Biochemist: The target is the bacterial flagellar assembly factor FliW.

Target sequence: MKINTLQFGKLEYDENQIVKFPEGILGFEELKEYLLIKTDNELFYWLTSVDNPNVAFPLIGIRLIDSEFLEKPDSEAFGIVKLDKDPLNITVNLKAPVYINQEIKEGFQTVLDEDKYPVSYQLFKED

Starting minibinder: SMEPLVFSPEERREIQALRVRLEEEFGVDFEKGEVGDPEDYEEFREAMAEAMDALAEVIKEKRQ

This is the structural model for those sequences.
């Protein structure tokens, strides 16, 4: 199976690589099937829609930011990264984590009820 | 603690240059997540990977 993505050009994949999001992702609820692509740096992932490959979310593991973040037992928690040309403006959505269980190929997004986790967490600051 | 990672001025300059190149040479619009119409898609893919790798290296260094 093949898709044409903005970030990677043409990608070949097997159906067993699809991560299903039965409830979708906020703002994109109609998109239910994704590929989770780990970058060579092993810190960033791309979550790329199979049905609309122009839609892709850069992800970072939330425990990289908060090592005490409570994850679900079978799923890793990711924050959606908002990229920018100025790295000081790069933010991570910690309020609405994306959980992915790679063993069963299922994921979901939920909104946390804690004030500690902002929607636009600034990843970097300048000294 | 959830303190942001601190750039040196040199690290910021290096990372920003790679990302400005994406904007200027490939038409990336970071706010809208749009890419232009690159003439060489393989060159674009490599430039994007380089930009993300540079960011990741700063993160790795600051977490140690």
């Amino acid at each position: 199976m093949k898709i044409n993505t903005l970030q990677f050009g043409k990608l070949e994949y097997d159906e067993n690589q699809i991560v299903k999001f039965p409830e979708g992702i906020l703002g994109f609820e109609e998109l239910k099937e994704y590929l989770l692509i780990k970058t060579d740096n092993e810190l960033f992932y791309w979550l790329t829609s199979v049905d609309n490959p122009n839609v892709a979310f850069p992800l970072i593991g939330i425990r990289l930011i908060d090592s005490e973040f409570l994850e679900k037992p079978d799923s890793e928690a990711f924050g959606i990264v908002k990229l920018d040309k100025d790295p000081l403006n790069i933010t991570v959505n910690l309020k609405a984590p994306v959980y992915i269980n790679q063993e069963i190929k299922e994921g979901f997004q939920t909104v946390l009820d804690e004030d500690k986790y902002p929607v636009s967490y600034q990843l970097f600051k300048e000294d | 603690s959830m303190e942001p990672l601190v750039f040196s001025p040199e690290e910021r300059r290096e990372i920003q240059a790679l990302r400005v190149r994406l904007e200027e040479e490939f038409g990336v619009d970071f706010e809208k997540g749009e890419v232009g119409d690159p003439e060489d898609y393989e060159e674009f893919r490599e430039a994007m990977a380089e930009a993300m790798d540079a960011l990741a290296e700063v993160i790795k260094e600051k977490r140690q």

All structures and binding effects here are computed, not measured.

Is Phe30→Arg + Phe44→Trp + Ile59→Val a favourable change to the binder?

Structural biologist: No, it is predicted to be very unfavourable. Originally, binder Phe30 rests against target Leu83, Asp84 and Lys85, and binder Ile59 against target Leu43, Phe44, Leu64 and Phe124. The binder's own Phe44 only grazes the target. The variant has no reliable pose, so the cause stays open and the start remains the current lead.

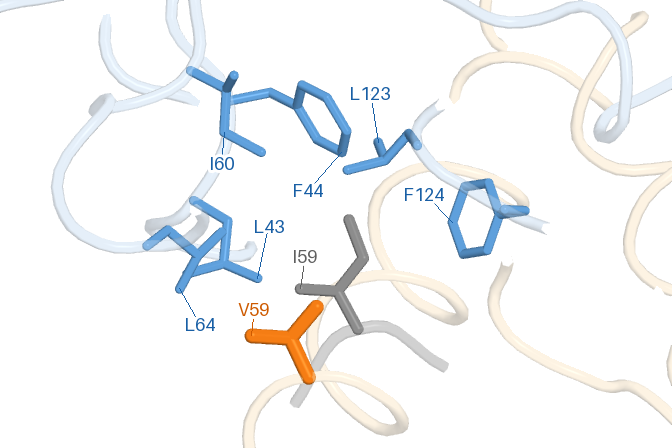
Ile59→Val, overlaid on the earlier pose, with the old side chain gray, the new one orange, and target residues including Leu43, Phe44 and Phe124 blue. Only one of the repeated predictions is pictured each time, with dashes for its possible hydrogen bonds; some don't hold up in repeat predictions, and the text doesn't count them.

Biochemist: Does Phe44→Asp + Leu55→Ile leave binding unchanged?

Structural biologist: No, predicted binding drops sharply. Binder Leu55, in the second helix, meets target Phe44, Ile90 and Phe124. Isoleucine's branching may fit badly, or aspartate may destabilize that helix, but no dependable structure settles it.

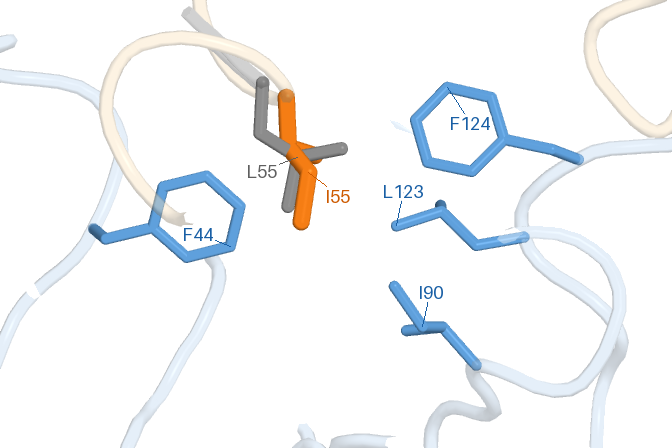
Leu55→Ile beside target Phe44, Ile90 and Phe124.

Biochemist: Is Pro4→Leu + Met52→Leu + Asp53→Tyr stronger or weaker than the current lead?

Structural biologist: Much weaker in the prediction. In the lead, binder Pro4 touches target Phe124 and Lys125, binder Met52 touches target Phe44 and Leu83, and binder Asp53 hydrogen-bonds to target Asn41. The replacements cannot be placed with confidence or blamed individually.

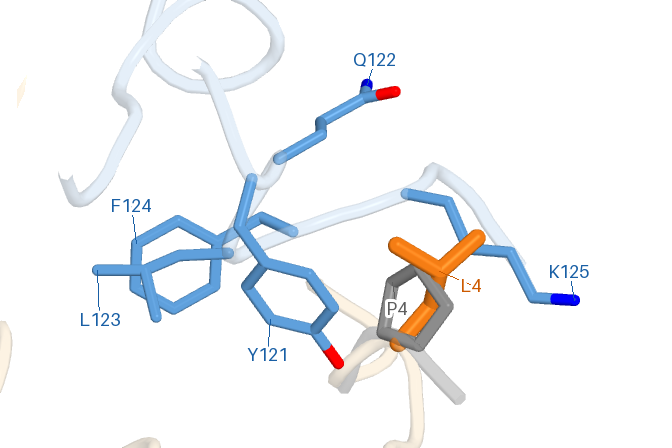
Pro4→Leu beside target Tyr121, Phe124 and Lys125.

Biochemist: How does Phe30→Tyr look for binding?

Structural biologist: Promising: predicted binding improves greatly, making this the current lead. The ring, on a binder loop, still lies against target Leu83, Asp84 and Lys85. Elsewhere, binder Phe7 gains a backbone hydrogen bond with target Asp127, while binder Arg19 and Val20 reach target Leu83 and Lys85, respectively. The hydroxyl shows no hydrogen bond to the target, so its benefit may be indirect.

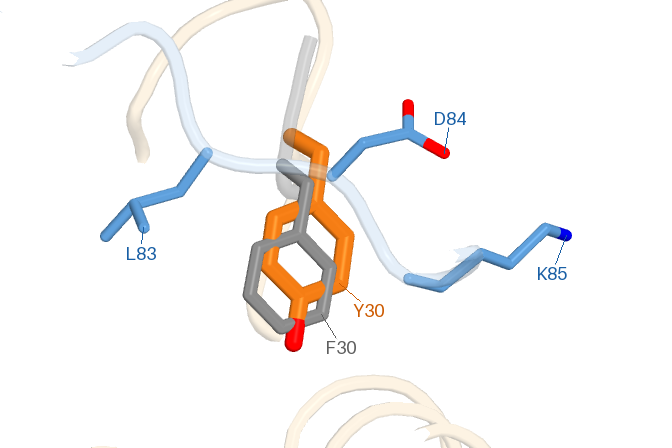
Phe30→Tyr beside target Leu83, Asp84 and Lys85.

Biochemist: How would Gln16→Asn change engagement with the target?

Structural biologist: It is expected to weaken it greatly. Glutamine, in the first helix, leans on target Asp86 and Pro87. The shorter asparagine instead hydrogen-bonds to the backbone of target Lys85, apparently a poor exchange. Binder Phe7 also loses its bond with target Asp127.

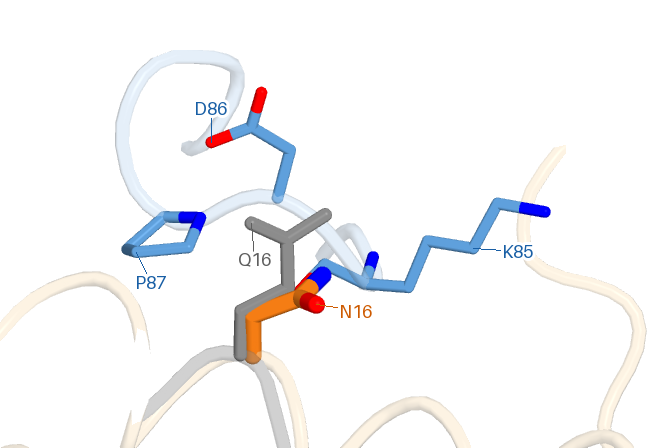
Gln16→Asn beside target Lys85, Asp86 and Pro87.

Biochemist: Is Glu3→Val + Met52→Asn favourable?

Structural biologist: No, the prediction is unfavourable. Valine gains a backbone bond with target Ile65 but gives up a hydrogen bond to target Tyr121 and a salt bridge with target Lys125. Methionine sits against target Phe44, Trp46 and Leu83, whereas the small, polar asparagine only skims that patch. Either loss could matter.

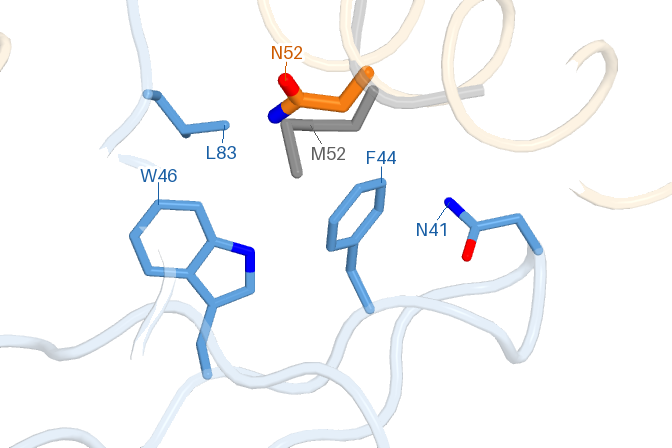
Met52→Asn beside target Phe44, Trp46 and Leu83.

Biochemist: Does Ala56→Met leave binding unchanged?

Structural biologist: No, computed binding falls steeply. Binder Ala56, in the second helix, nestles against target Asn41, Leu43 and Phe44. Methionine probably lacks room, though there is no trustworthy pose to confirm that.

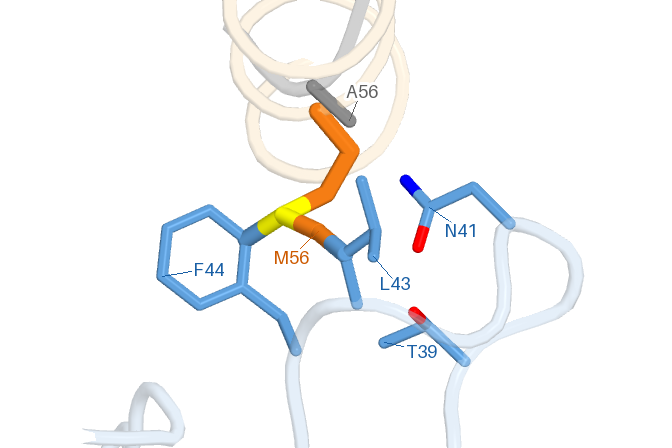
Ala56→Met beside target Asn41, Leu43 and Phe44.

Biochemist: Is the Ser1→Tyr variant stronger or weaker?

Structural biologist: Weaker, as modelled. Neither terminal residue makes much contact, but binder Met2 next door trades target Asp66, Lys116 and Tyr117 for target Ile65. The bulky ring may unsettle its neighbour.

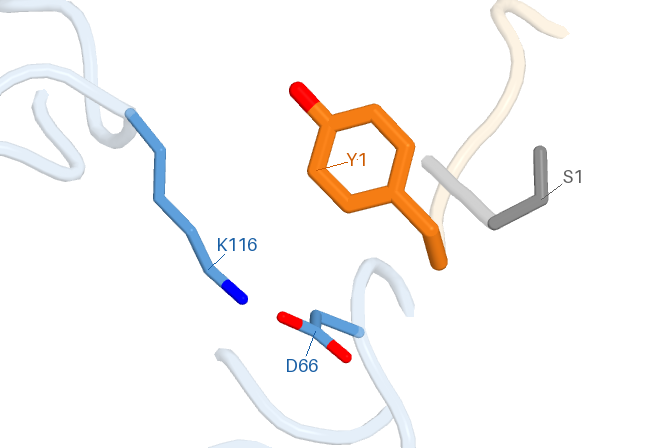
Ser1→Tyr beside target Asp66 and Lys116.

Biochemist: How does Phe7→Leu + Tyr30→Phe look?

Structural biologist: Unremarkable: predicted binding is about the same, so the lead stays. In the binder's strand, leucine keeps the packing against target Pro87 and Phe124 and the backbone bonds with target Lys125 and Asp127. Binder Phe30 keeps tyrosine's partners. Since tyrosine was the better residue earlier, leucine may be offsetting its removal.

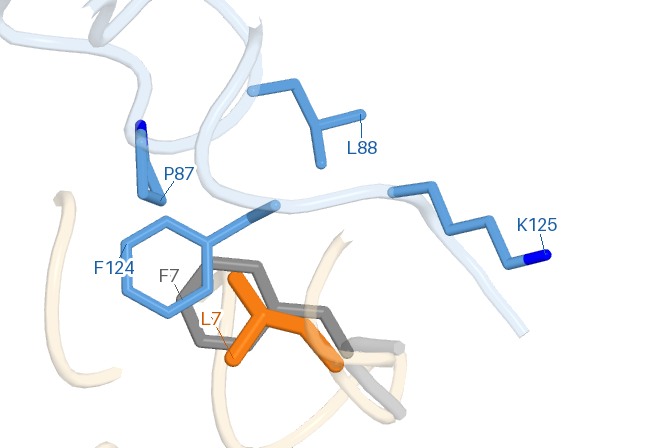
Phe7→Leu beside target Pro87, Phe124 and Lys125.

Biochemist: How would Leu5→Glu + Arg45→Pro + Met52→Leu change engagement?

Structural biologist: Predicted engagement weakens greatly, leaving no reliable pose. Binder Leu5 pairs with the backbone of target Leu123 and Lys125 and touches target Phe124, an unwelcoming neighbour for a charge. Binder Arg45 meets target Gln7, Phe8 and Gly9 from a helix that proline could distort. Leucine at binder position 52 may also contribute.

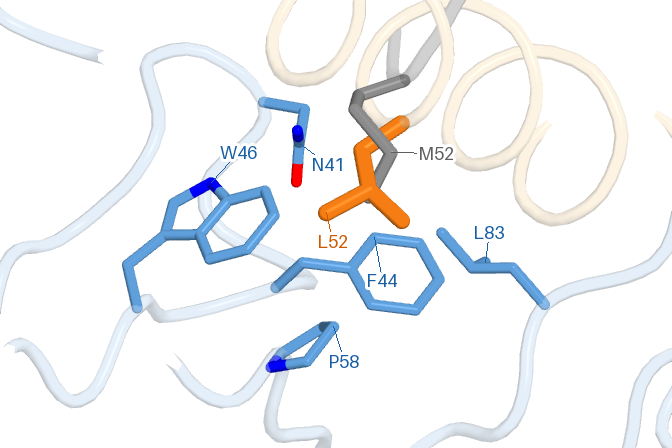
Met52→Leu beside target Phe44, Trp46 and Leu83.

Biochemist: Is Glu23→Gln favourable?

Structural biologist: It is predicted to be neutral and is not kept. This first-helix residue loses its salt bridge with target Lys85, suggesting that the charge pair adds little.

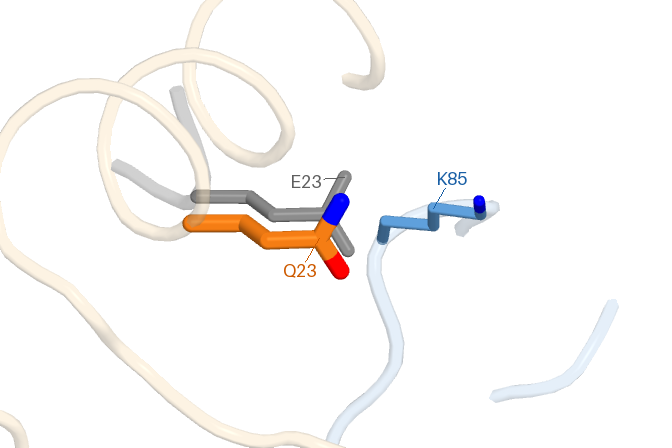
Glu23→Gln beside target Lys85.

Biochemist: Does Phe44→Ile + Ala56→Val leave binding unchanged?

Structural biologist: No, modelled binding drops sharply, and the variant's placement is uncertain. In the lead, binder Phe44 touches target Leu6. Removing that ring may hurt, or valine may crowd alanine's site against target Leu43 and Phe44.

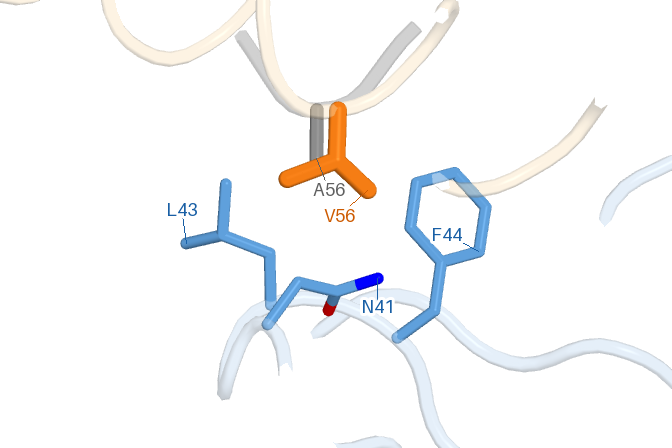
Ala56→Val beside target Asn41, Leu43 and Phe44.

Biochemist: Is Arg12→Ser + Val20→Glu stronger or weaker?

Structural biologist: Far weaker, by prediction. Binder Arg12, in the first helix, forms salt bridges with target Asp86 and Glu126 and lies against target Pro87 and Leu88. Serine keeps almost none of this, and glutamate loses valine's contact with target Lys85. Their shares cannot be separated.

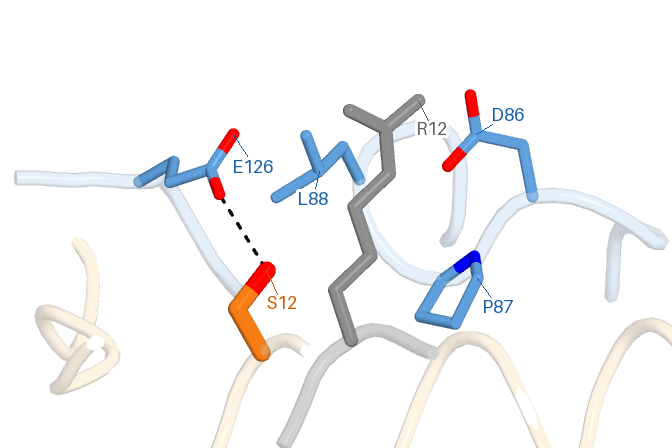
Arg12→Ser beside target Asp86, Pro87, Leu88 and Glu126.

Biochemist: How does Val20→Leu + Tyr30→Val + Met52→Arg look?

Structural biologist: Poor: predicted binding deteriorates greatly, with no dependable pose. The mutations alter a contact with target Lys85, remove the ring beside target Leu83 to Lys85, and put a charge where methionine meets target Phe44 and Trp46. Any could hurt.

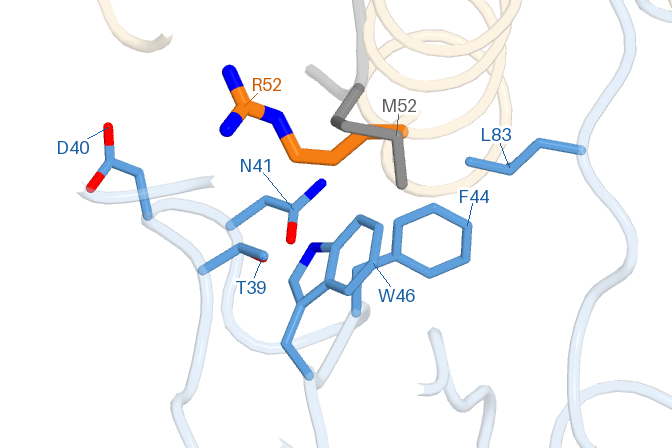
Met52→Arg beside target Phe44, Trp46 and Leu83.

Biochemist: How would Met2→Glu + Arg12→Tyr change engagement?

Structural biologist: It weakens predicted engagement. Glutamate loses methionine's packing against target Asp66, Lys116, Tyr117 and Tyr121. Tyrosine hydrogen-bonds to target Asp86 but loses both of arginine's salt bridges. Either mutation could be responsible.

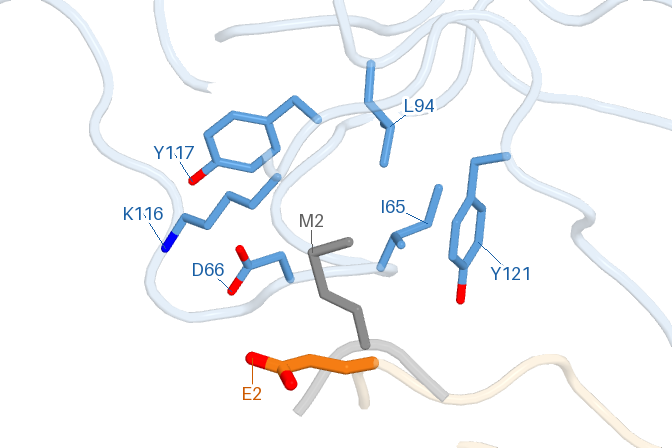
Met2→Glu beside target Asp66, Lys116, Tyr117 and Tyr121.

Biochemist: Is Phe7→Leu + Arg12→His favourable?

Structural biologist: Yes, strongly so in the prediction, and it becomes the current lead. Leucine preserves the strand's contacts. Histidine replaces the salt bridges to target Asp86 and Glu126 with hydrogen bonds. The contacts alone don't explain the gain.

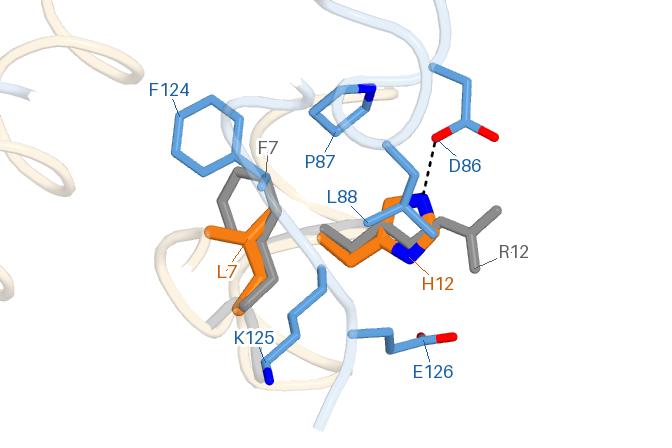
Phe7→Leu + Arg12→His beside target Asp86, Pro87, Phe124 and Glu126.

Biochemist: Does His12→Arg leave binding unchanged?

Structural biologist: Yes, predicted binding is about level, so histidine stays. The salt bridges return without clear benefit or harm, pointing to binder Leu7 as the main source of the previous gain.

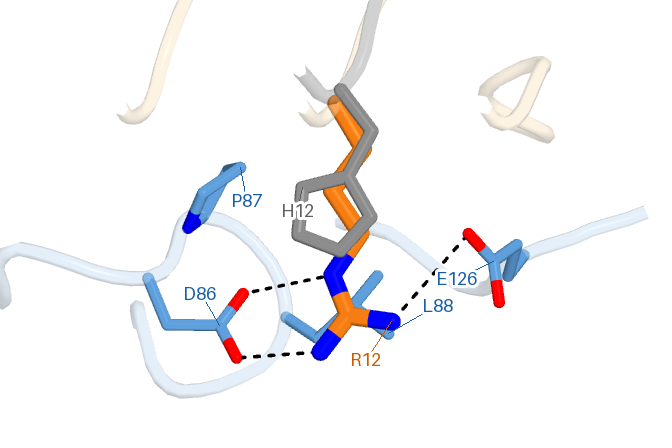
His12→Arg beside target Asp86 and Glu126.

Biochemist: Is Ser8→Thr + Pro38→Val + Tyr41→Glu stronger or weaker?

Structural biologist: Stronger, as computed, and all three are kept. Binder Val38 adds a loop contact with target Leu6, which binder Glu41 touches as tyrosine did. Binder Thr8 has no lasting contact. The new hydrophobic packing may help, but no variant isolates it.

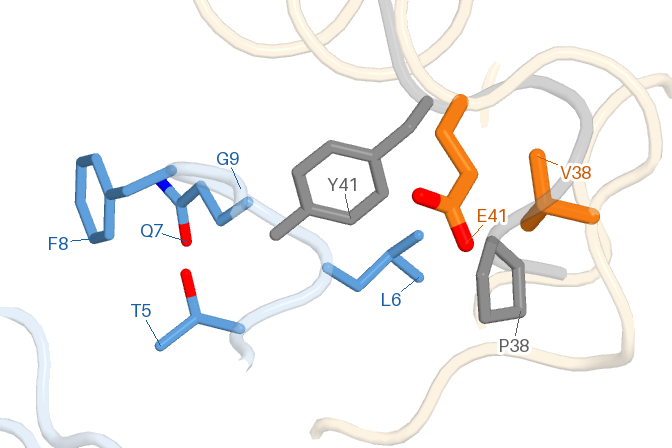
Tyr41→Glu + Pro38→Val beside target Leu6, Gln7 and Phe8.

Biochemist: Which design is best overall?

Structural biologist: That last variant, predicted to bind far better than the start. It carries Phe7→Leu + Ser8→Thr + Arg12→His + Phe30→Tyr + Pro38→Val + Tyr41→Glu.

Final sequence: SMEPLVLTPEEHREIQALRVRLEEEFGVDYEKGEVGDVEDEEEFREAMAEAMDALAEVIKEKRQ

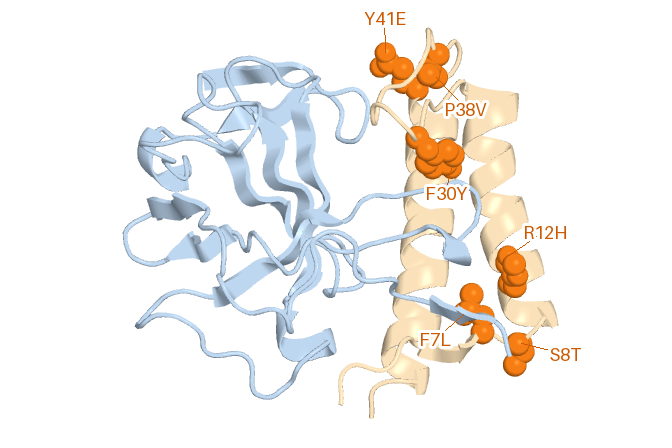
The final complex, with the target pale blue, the binder pale orange and side chains that differ from the start as orange spheres.

Biochemist: What does this target want from a binder?

Structural biologist: The predictions favour a strand paired with target Leu123, Lys125 and Asp127, with binder Leu5 and Leu7 against target Phe124. Around target residues 83 to 88, they favour binder Tyr30, Gln16, and histidine or arginine at position 12. The hydrophobic patch around target Phe44 suits binder Met52, Leu55, Ile59 and a small Ala56.

The predictions argue against methionine at binder position 56, asparagine at 16 and tyrosine at 1. Polar or charged residues at binder positions 2, 5 and 52 also look risky, though that evidence comes only from combined mutations.